Scientist: A methionine on one helix of our target, a plasmid mobilization protein from Clostridium, nestles against a phenylalanine, an asparagine and an isoleucine of our 77-residue minibinder.

The target is: MKKSFMFNIRMTPLEYAVLKDKCKKSGITVSEFTRVALQEKNVIMVEGIPEMVIALNRIGNNINQIARAVNYGLLMGVETDIKKAALDLNSMKNELLQISRKVDICR

The starting binder is: MIKFFKNFKKNIKKLIKKLKKSLKKNIGDKKPKRQLKRSIKQLRYVLRKVNKILKKLKKAKKKQKRKRKRKRKRKRR

Backbone model:
């Protein structure tokens, strides 16, 4: 299997000591331990978040266009529901972005 | 993480329900009506993605429990 990407990571002295100890006890390299830990933490679980953020942004744009139509009197009787939907959508988007950052850290 | 996506799924379902309610309220213009239907379709796409993530998270949790049980059985010998 060909390894084509490399990355570097900074850690505290304590974090490094824990990592080295685990690798020593397991008899594997830090590189191999990292790859196994990523697989064990289901890195795949992060997949799909960018696509969902893109979709939520598109929905938000559509909702904003509907909200503008409501302001021009084009959508009678739906103003409250549409404005609430826009607020809920934005809150959900922000939550998804925040969890995306935490998932990257917790891997 | 499972709790977060379970709650997110619940909120998506609530949002779809709100948009369906708005769609049933006699919208006279075709453009806002089409945009609302498109928004519901895109929310269902997001819901499918959340369901996939939840399935993988639950599978991973079950696999982790099996590993812990096997380690405990080896230590009893």
């Amino acid at each position: 299997m060909k390894k084509s990407f490399m990355f570097n990571i900074r850690m505290t002295p304590l974090e490094y000591a824990v990592l080295k100890d685990k690798c020593k006890k397991s008899g594997i390299t830090v590189s191999e331990f990292t790859r196994v830990a990523l697989q064990e933490k289901n890195v795949i679980m992060v997949e799909g978040i960018p696509e969902m953020v893109i979709a939520l942004n598109r929905i938000g744009n559509n909702i904003n266009q509907i909200a503008r139509a409501v302001n021009y009197g084009l959508l009678m009787g739906v103003e409250t529901d549409i404005k609430k939907a826009a607020l809920d959508l934005n809150s959900m988007k922000n939550e998804l972005l925040q969890i995306s950052r935490k998932v990257d850290i917790c891997r | 993480m499972i709790k977060f996506f379970k709650n997110f799924k619940k909120n998506i379902k609530k949002l779809i329900k709100k948009l369906k309610k708005s769609l049933k309220k006699n919208i006279g213009d075709k453009k806002p009506k089409r945009q609302l239907k498109r928004s519901i379709k895109q929310l269902r796409y997001v819901l499918r993605k959340v369901n996939k993530i939840l399935k993988k998270l639950k599978k991973a949790k079950k696999k982790q429990k099996r590993k812990r049980k096997r380690k405990r059985k080896r230590k009893r010998r």

Colleague: That is the target's Met92, met by the binder's first helix, while the second runs along target Met52, Ile59 and Ile66. All structures here are predicted, and every binding outcome is inferred from them, not measured.

Scientist: Each step changes binder residues in the reference, the best design so far. Phe4 rests on target Glu95, Leu96 and Ile99, and Ser22 on Val78. What do Phe4Arg and Ser22Ile do to the interaction?

Colleague: They are predicted to tighten it, and both are kept. Arg4 forms a salt bridge with Glu95, while Ile22 covers target Val78, Asp81 and Ile82. Either charge pairing or added hydrophobic burial could be responsible.

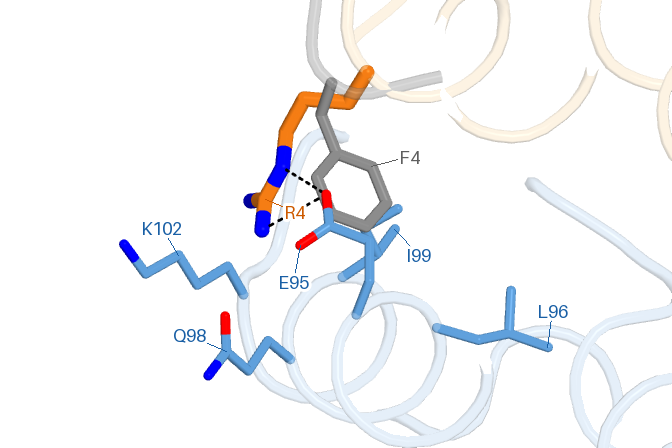
Phe4Arg is shown with the old side chain gray, the new one orange, and target residues including Glu95 and Ile99 blue. Each close-up shows one of several predicted models, with close polar atoms joined by dashes; the discussion ignores those that don't recur across predictions.

Scientist: Val50 grazes target Met52, and Leu57 grazes Ile44 and Val46. Would Val50Met with Leu57Met compromise the hold?

Colleague: Yes, the predicted hold weakens, so the reference stays. Met50 settles against Met52, but Met57 finds no lasting partner. Flexible methionines may cost more to order than they repay.

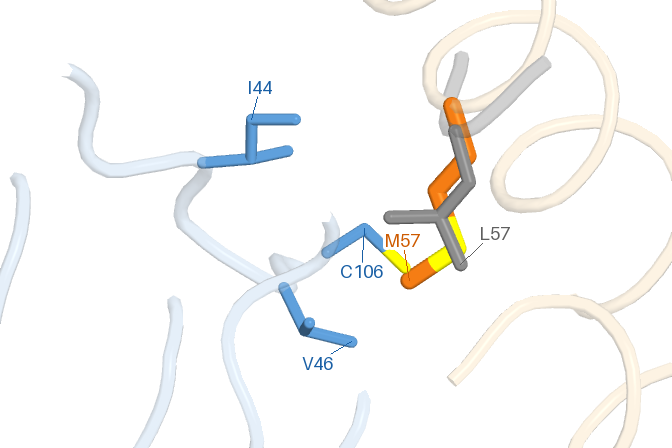
Leu57Met is shown with target Ile44, Val46 and Cys106.

Scientist: Arg4 pairs with target Glu95, and Lys56 with Glu47. Suppose I claim Arg4Asn with Lys56Gln binds better.

Colleague: I disagree; it is predicted to be about equal, and isn't kept. Both salt bridges go, but binder Asn7 gains a hydrogen bond to Glu95, perhaps compensating.

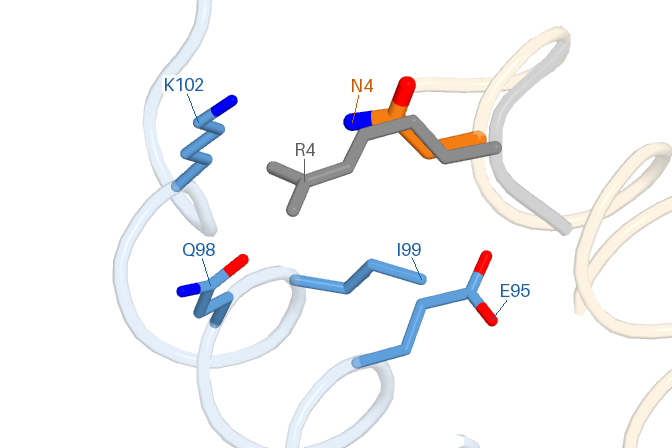
Arg4Asn is shown with target Glu95, Gln98 and Ile99.

Scientist: Met1 touches target Ile99, Leu19 brushes Ala85, Leu36 meets Ile66, and Lys56 pairs with Glu47. Do Met1Arg, Leu19Arg, Leu36Ser and Lys56Arg make the binder stickier?

Colleague: No, far less sticky in the prediction, which cannot place it reliably. Losing three hydrophobic side chains might undermine the interface or the binder's fold, but there are no trustworthy contacts to consult.

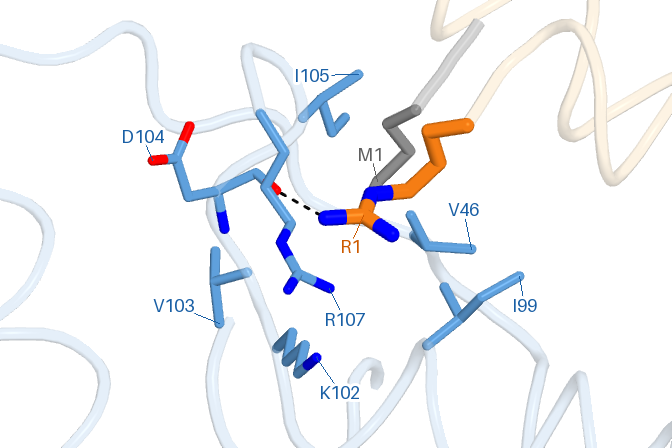
Met1Arg is shown with target Ile99, Lys102 and Val103.

Scientist: Ser39 hydrogen-bonds to target Asn62, and Lys49 lies against Met52. Is Ser39Lys with Lys49Arg tighter or looser than the reference?

Colleague: Much looser, as modelled, and the binder sits differently. Lys39 lies against target Ile59, Asn62 and Ile63, and Arg49 against Gly48 and Met52. Position 39 may lack room for a long, charged side chain in the original arrangement.

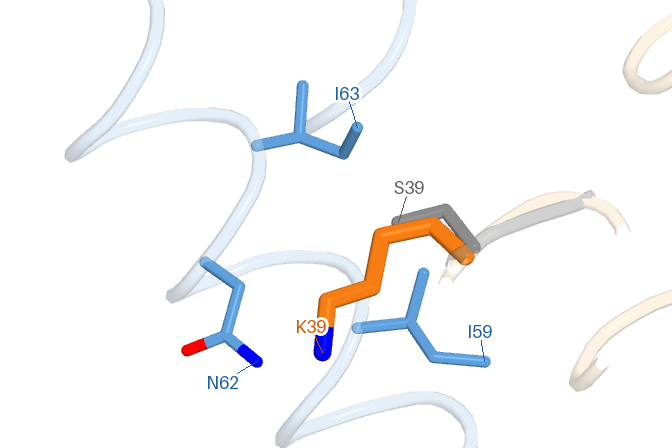
Ser39Lys is shown with target Ile59, Asn62 and Ile63, the old binder laid onto the new pose.

Scientist: Lys18 pairs with target Asp88, Gln35 hydrogen-bonds to Gln65, Leu36 touches Ile66, and Lys67 has no regular partner. Are Lys18Gln, Gln35His, Leu36Ile and Lys67Gln a gain or a loss?

Colleague: Seemingly a wash for predicted binding. The salt bridge and hydrogen bond disappear, but His35 and Ile36 still cover Ile66, which may be enough.

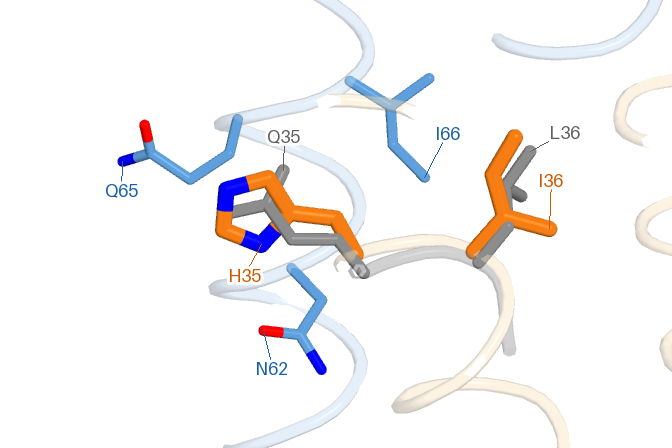
Gln35His and Leu36Ile are shown with target Asn62, Gln65 and Ile66.

Scientist: Phe5 contacts target Val46 and Ile99, and the reference still has Lys18 paired with Asp88. What do Phe5Met and Lys18Arg do?

Colleague: Nothing notable; the computed interaction holds, and neither is kept. Arg18 adds a salt bridge to target Asp81 but approaches the positive Lys84, while Met5 loses Val46. These effects may cancel.

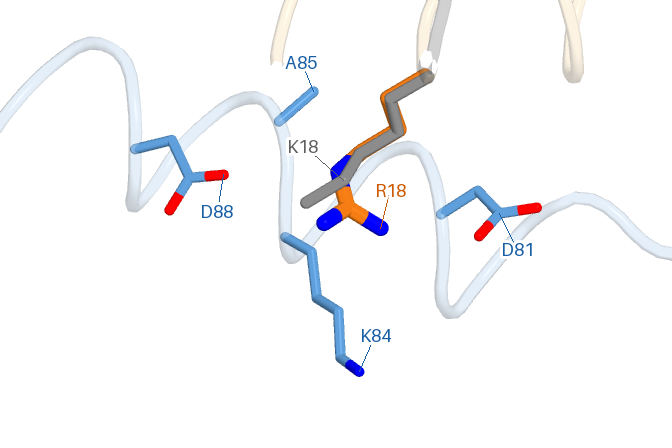
Lys18Arg is shown with target Asp81, Lys84 and Asp88.

Scientist: Met1 sits on target Ile99, Arg4 pairs with Glu95, Asn11 touches Met92, and Pro32 meets Leu75. Would Met1Tyr, Arg4His, Asn11Val and Pro32Asn compromise the hold?

Colleague: Yes, severely, by prediction. Tyr1 reaches target Ile105 and Cys106, but His4 lacks the salt bridge, Val11 shifts to Asp88, and Asn32 leaves Leu75. Binder Lys18 also loses its bridge, so the damage may be cumulative.

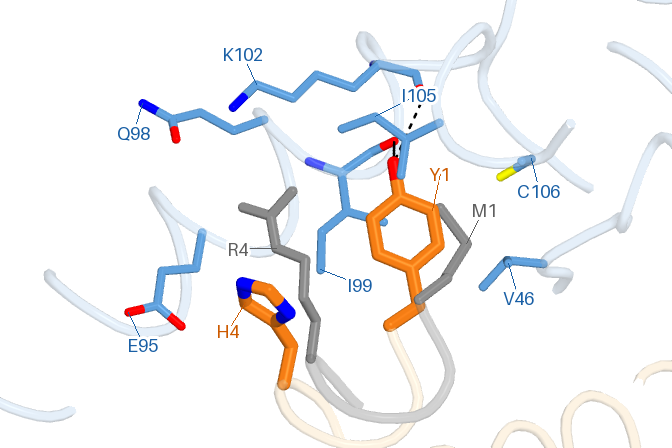
Met1Tyr and Arg4His are shown with target Glu95, Ile99, Ile105 and Cys106.

Scientist: Phe8 lies on target Met92 and Leu96, while Ile12 only skims Met92. I claim Phe8Tyr with Ile12Tyr is the better binder.

Colleague: I disagree; it is predicted to bind worse. Tyr12 contacts Met92, but Tyr8 shifts toward target Glu95 and Ile99, and binder Arg4 loses both. The added bulk and hydroxyls may fit this greasy patch poorly.

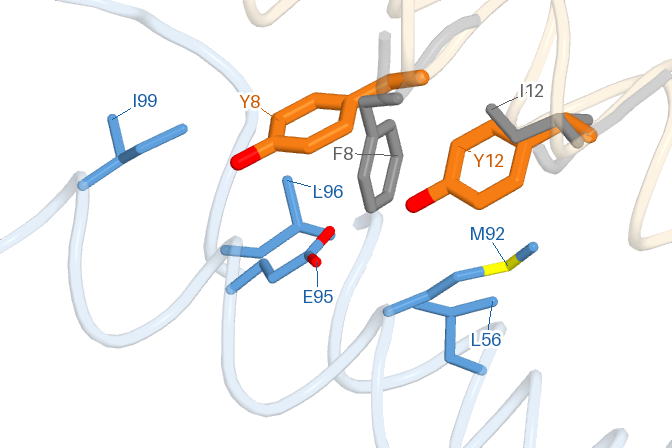
Phe8Tyr and Ile12Tyr are shown with target Met92, Glu95, Leu96 and Ile99.

Scientist: Asn26, in the binder's loop, has no stable contact, and Ser39 bonds to target Asn62. Do Asn26Gln and Ser39Thr make it stickier?

Colleague: No, about equally sticky as modelled, so neither stays. Gln26 takes over target Leu75 from binder Ile27. Thr39 loses the Asn62 hydrogen bond, but binder Gln42 supplies one, apparently an even trade.

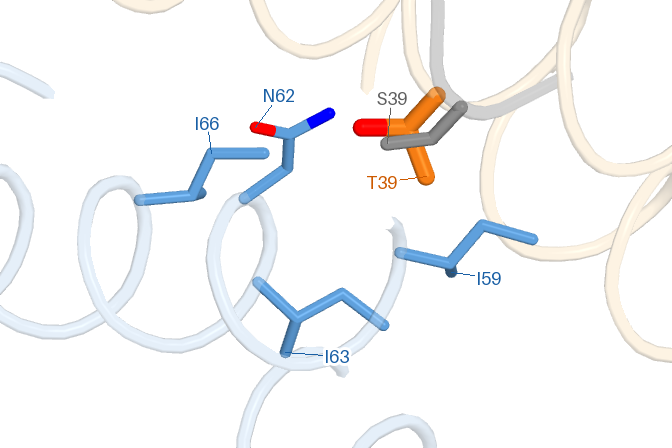
Ser39Thr is shown with target Ile59, Asn62, Ile63 and Ile66.

Scientist: Leu15 nestles among target Ala85, Leu89 and Met92, while Lys25 engages Val78, Asp81 and the Gly77 backbone. Is Leu15Asp with Lys25Ser tighter or looser?

Colleague: Looser, by prediction. Asp15 keeps Ala85 but brings negative charge near target Asp88, and Ser25 hardly reaches Val78. Repulsion, lost packing and lost polar bonds could all contribute.

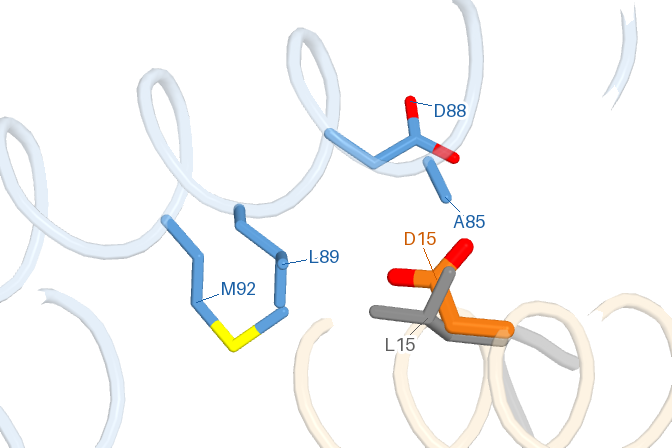
Leu15Asp is shown with target Ala85, Asp88, Leu89 and Met92.

Scientist: Gln42 touches target Ile59, Tyr45 touches Ala55, Lys49 touches Met52, and Ala60 has no consistent partner. Are Gln42Asp, Tyr45Phe, Lys49Thr and Ala60His a gain or a loss?

Colleague: Seemingly a gain in predicted binding, and all four join the reference. Asp42 forms a salt bridge with target Arg58, Phe45 adds Glu51, Thr49 adds Gly48, and His60 reaches Ile44. Matched charge and a longer contact surface plausibly help, though no change is isolated.

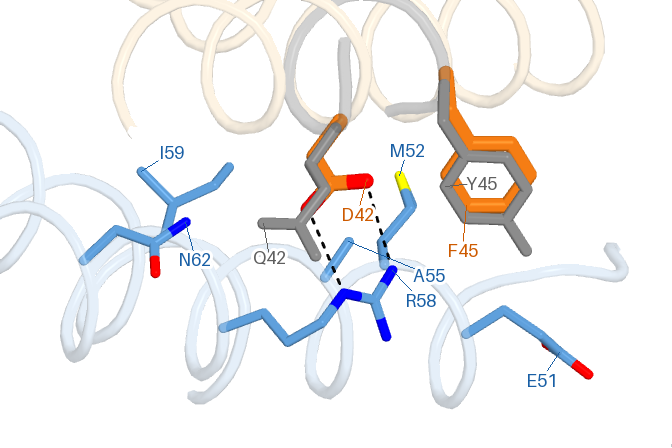
Gln42Asp and Tyr45Phe are shown with target Glu51, Ala55, Arg58 and Ile59.

Scientist: Asn11 leans on target Met92, and Asn26 remains unengaged. What do Asn11Ala and Asn26Leu do to the interaction?

Colleague: They tighten the modelled interaction, and both carry forward. Ala11 retains Met92, and Leu26 covers target Leu75 and Val78. Alanine may steady the helix while leucine buries hydrophobic surface.

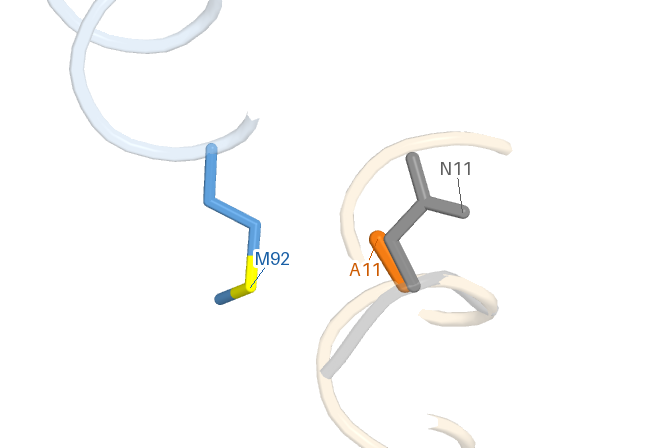
Asn11Ala is shown with target Met92.

Scientist: Arg4 now bonds to target Glu95 and Gln98, and Phe8 covers Met92, Glu95 and Leu96. Would Arg4Leu with Phe8Met compromise the hold?

Colleague: Yes, a weaker hold is expected. Leu4 touches target Ile99 but cannot make those polar bonds. Met8 keeps the same partners, though it may fill the space less well than a ring.

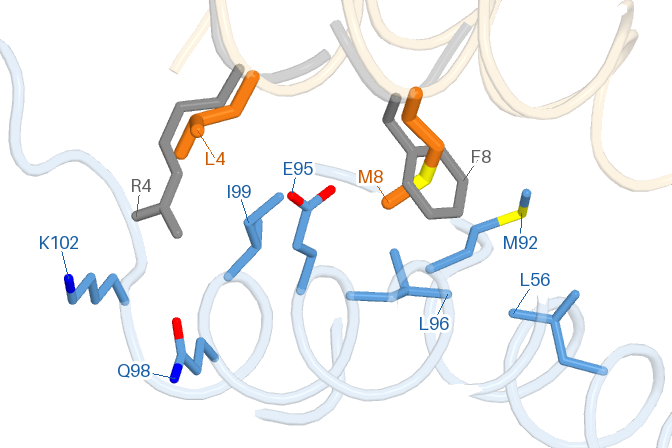
Phe8Met and Arg4Leu are shown with target Met92, Glu95, Leu96 and Gln98.

Scientist: Ile12 now rests on target Met92, and Arg68 makes no lasting contact. Ile12Thr with Arg68Ala binds better: agree or disagree?

Colleague: Disagree; computed binding is about equal, and the reference stands. Thr12 still meets Met92, perhaps because it branches like isoleucine, and Ala68 stays unengaged.

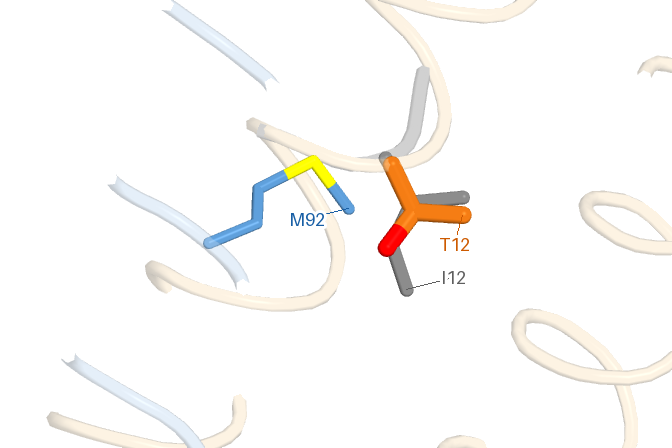
Ile12Thr is shown with target Met92.

Scientist: Met1 lies on target Ile99 and Val103, and Asp42 pairs with Arg58. Do Met1His and Asp42Gln make the binder stickier?

Colleague: No, it is predicted to be far less sticky. His1 merely brushes target Lys102, and Gln42 keeps Ile59 without the salt bridge. Both losses may matter, although earlier references managed with Gln42.

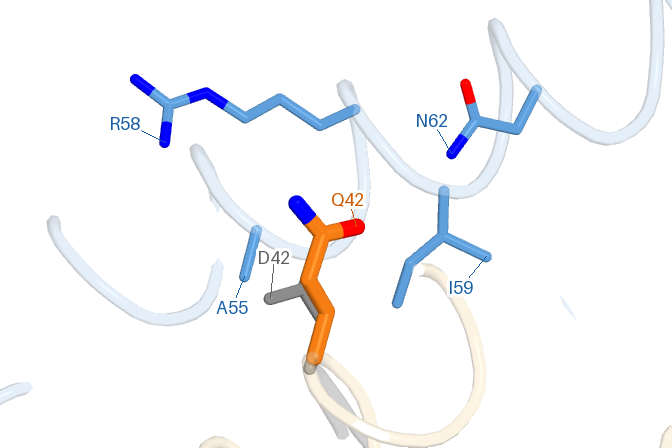
Asp42Gln is shown with target Arg58 and Ile59.

Scientist: Pro32 touches target Leu75, Gln35 bonds to Asn62 and Gln65, Ser39 to Asn62, and Lys56 to the Met45 backbone. With Pro32Leu, Gln35Glu, Ser39Leu and Lys56Met, is binding tighter or looser?

Colleague: Far looser, as computed. Leu32, Glu35 and Leu39 all contact target Ile66, but those hydrogen bonds vanish. Extra greasy contact apparently cannot replace them, and losing proline may reshape the start of the helix.

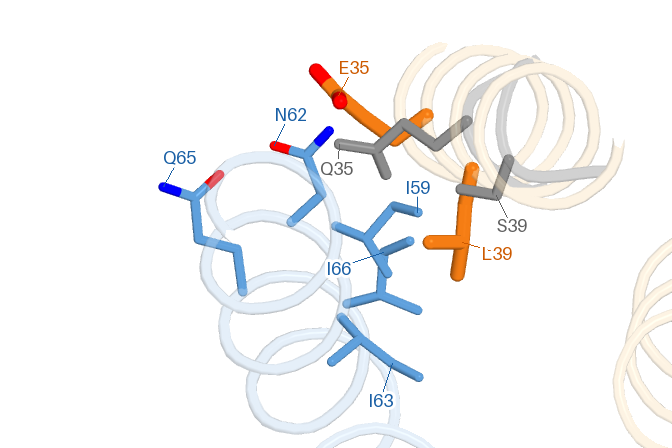
Ser39Leu and Gln35Glu are shown with target Ile59, Asn62, Gln65 and Ile66.

Scientist: Which design comes out best?

Colleague: The one carrying Phe4Arg, Asn11Ala, Ser22Ile, Asn26Leu, Gln42Asp, Tyr45Phe, Lys49Thr and Ala60His. It is predicted to bind far better than the start, with a confidently modelled interface.

Its sequence is: MIKRFKNFKKAIKKLIKKLKKILKKLIGDKKPKRQLKRSIKDLRFVLRTVNKILKKLKKHKKKQKRKRKRKRKRKRR

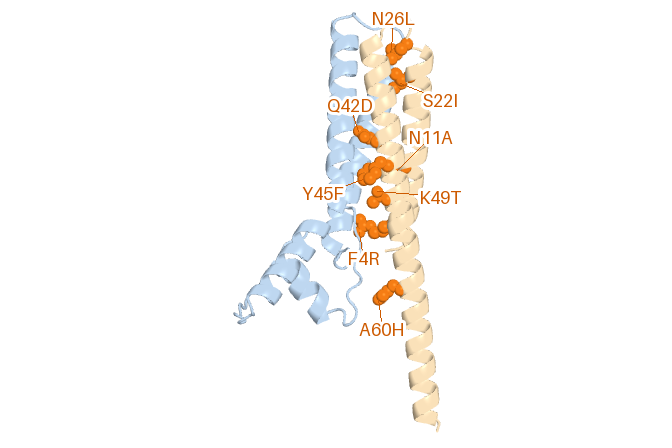
The final complex is shown with the target pale blue, the binder pale orange, and side chains that differ from the start as orange spheres.

Scientist: So what does this target want from a binder?

Colleague: The predictions favor a long hydrophobic face edged with matching charges. Binder Met1, Phe8 and Leu15 cover the target from Val103 through Met92 to Ala85, and Ile22 and Leu26 gather around Val78. On the second helix, Leu36, Leu43 and Val46 meet target Ile66, Ile59 and Met52, with His60 extending to Ile44. At the edges, the predictions favor arginine at 4 facing target Glu95, aspartate at 42 facing Arg58, and a small polar residue at 39 near Asn62.

They disfavor designs with charge at binder position 15, bulk at 39, or replacements for Met1, Phe8 or Pro32, while position 18 is more forgiving. Because the changes come in groups, each single-position preference remains an inference.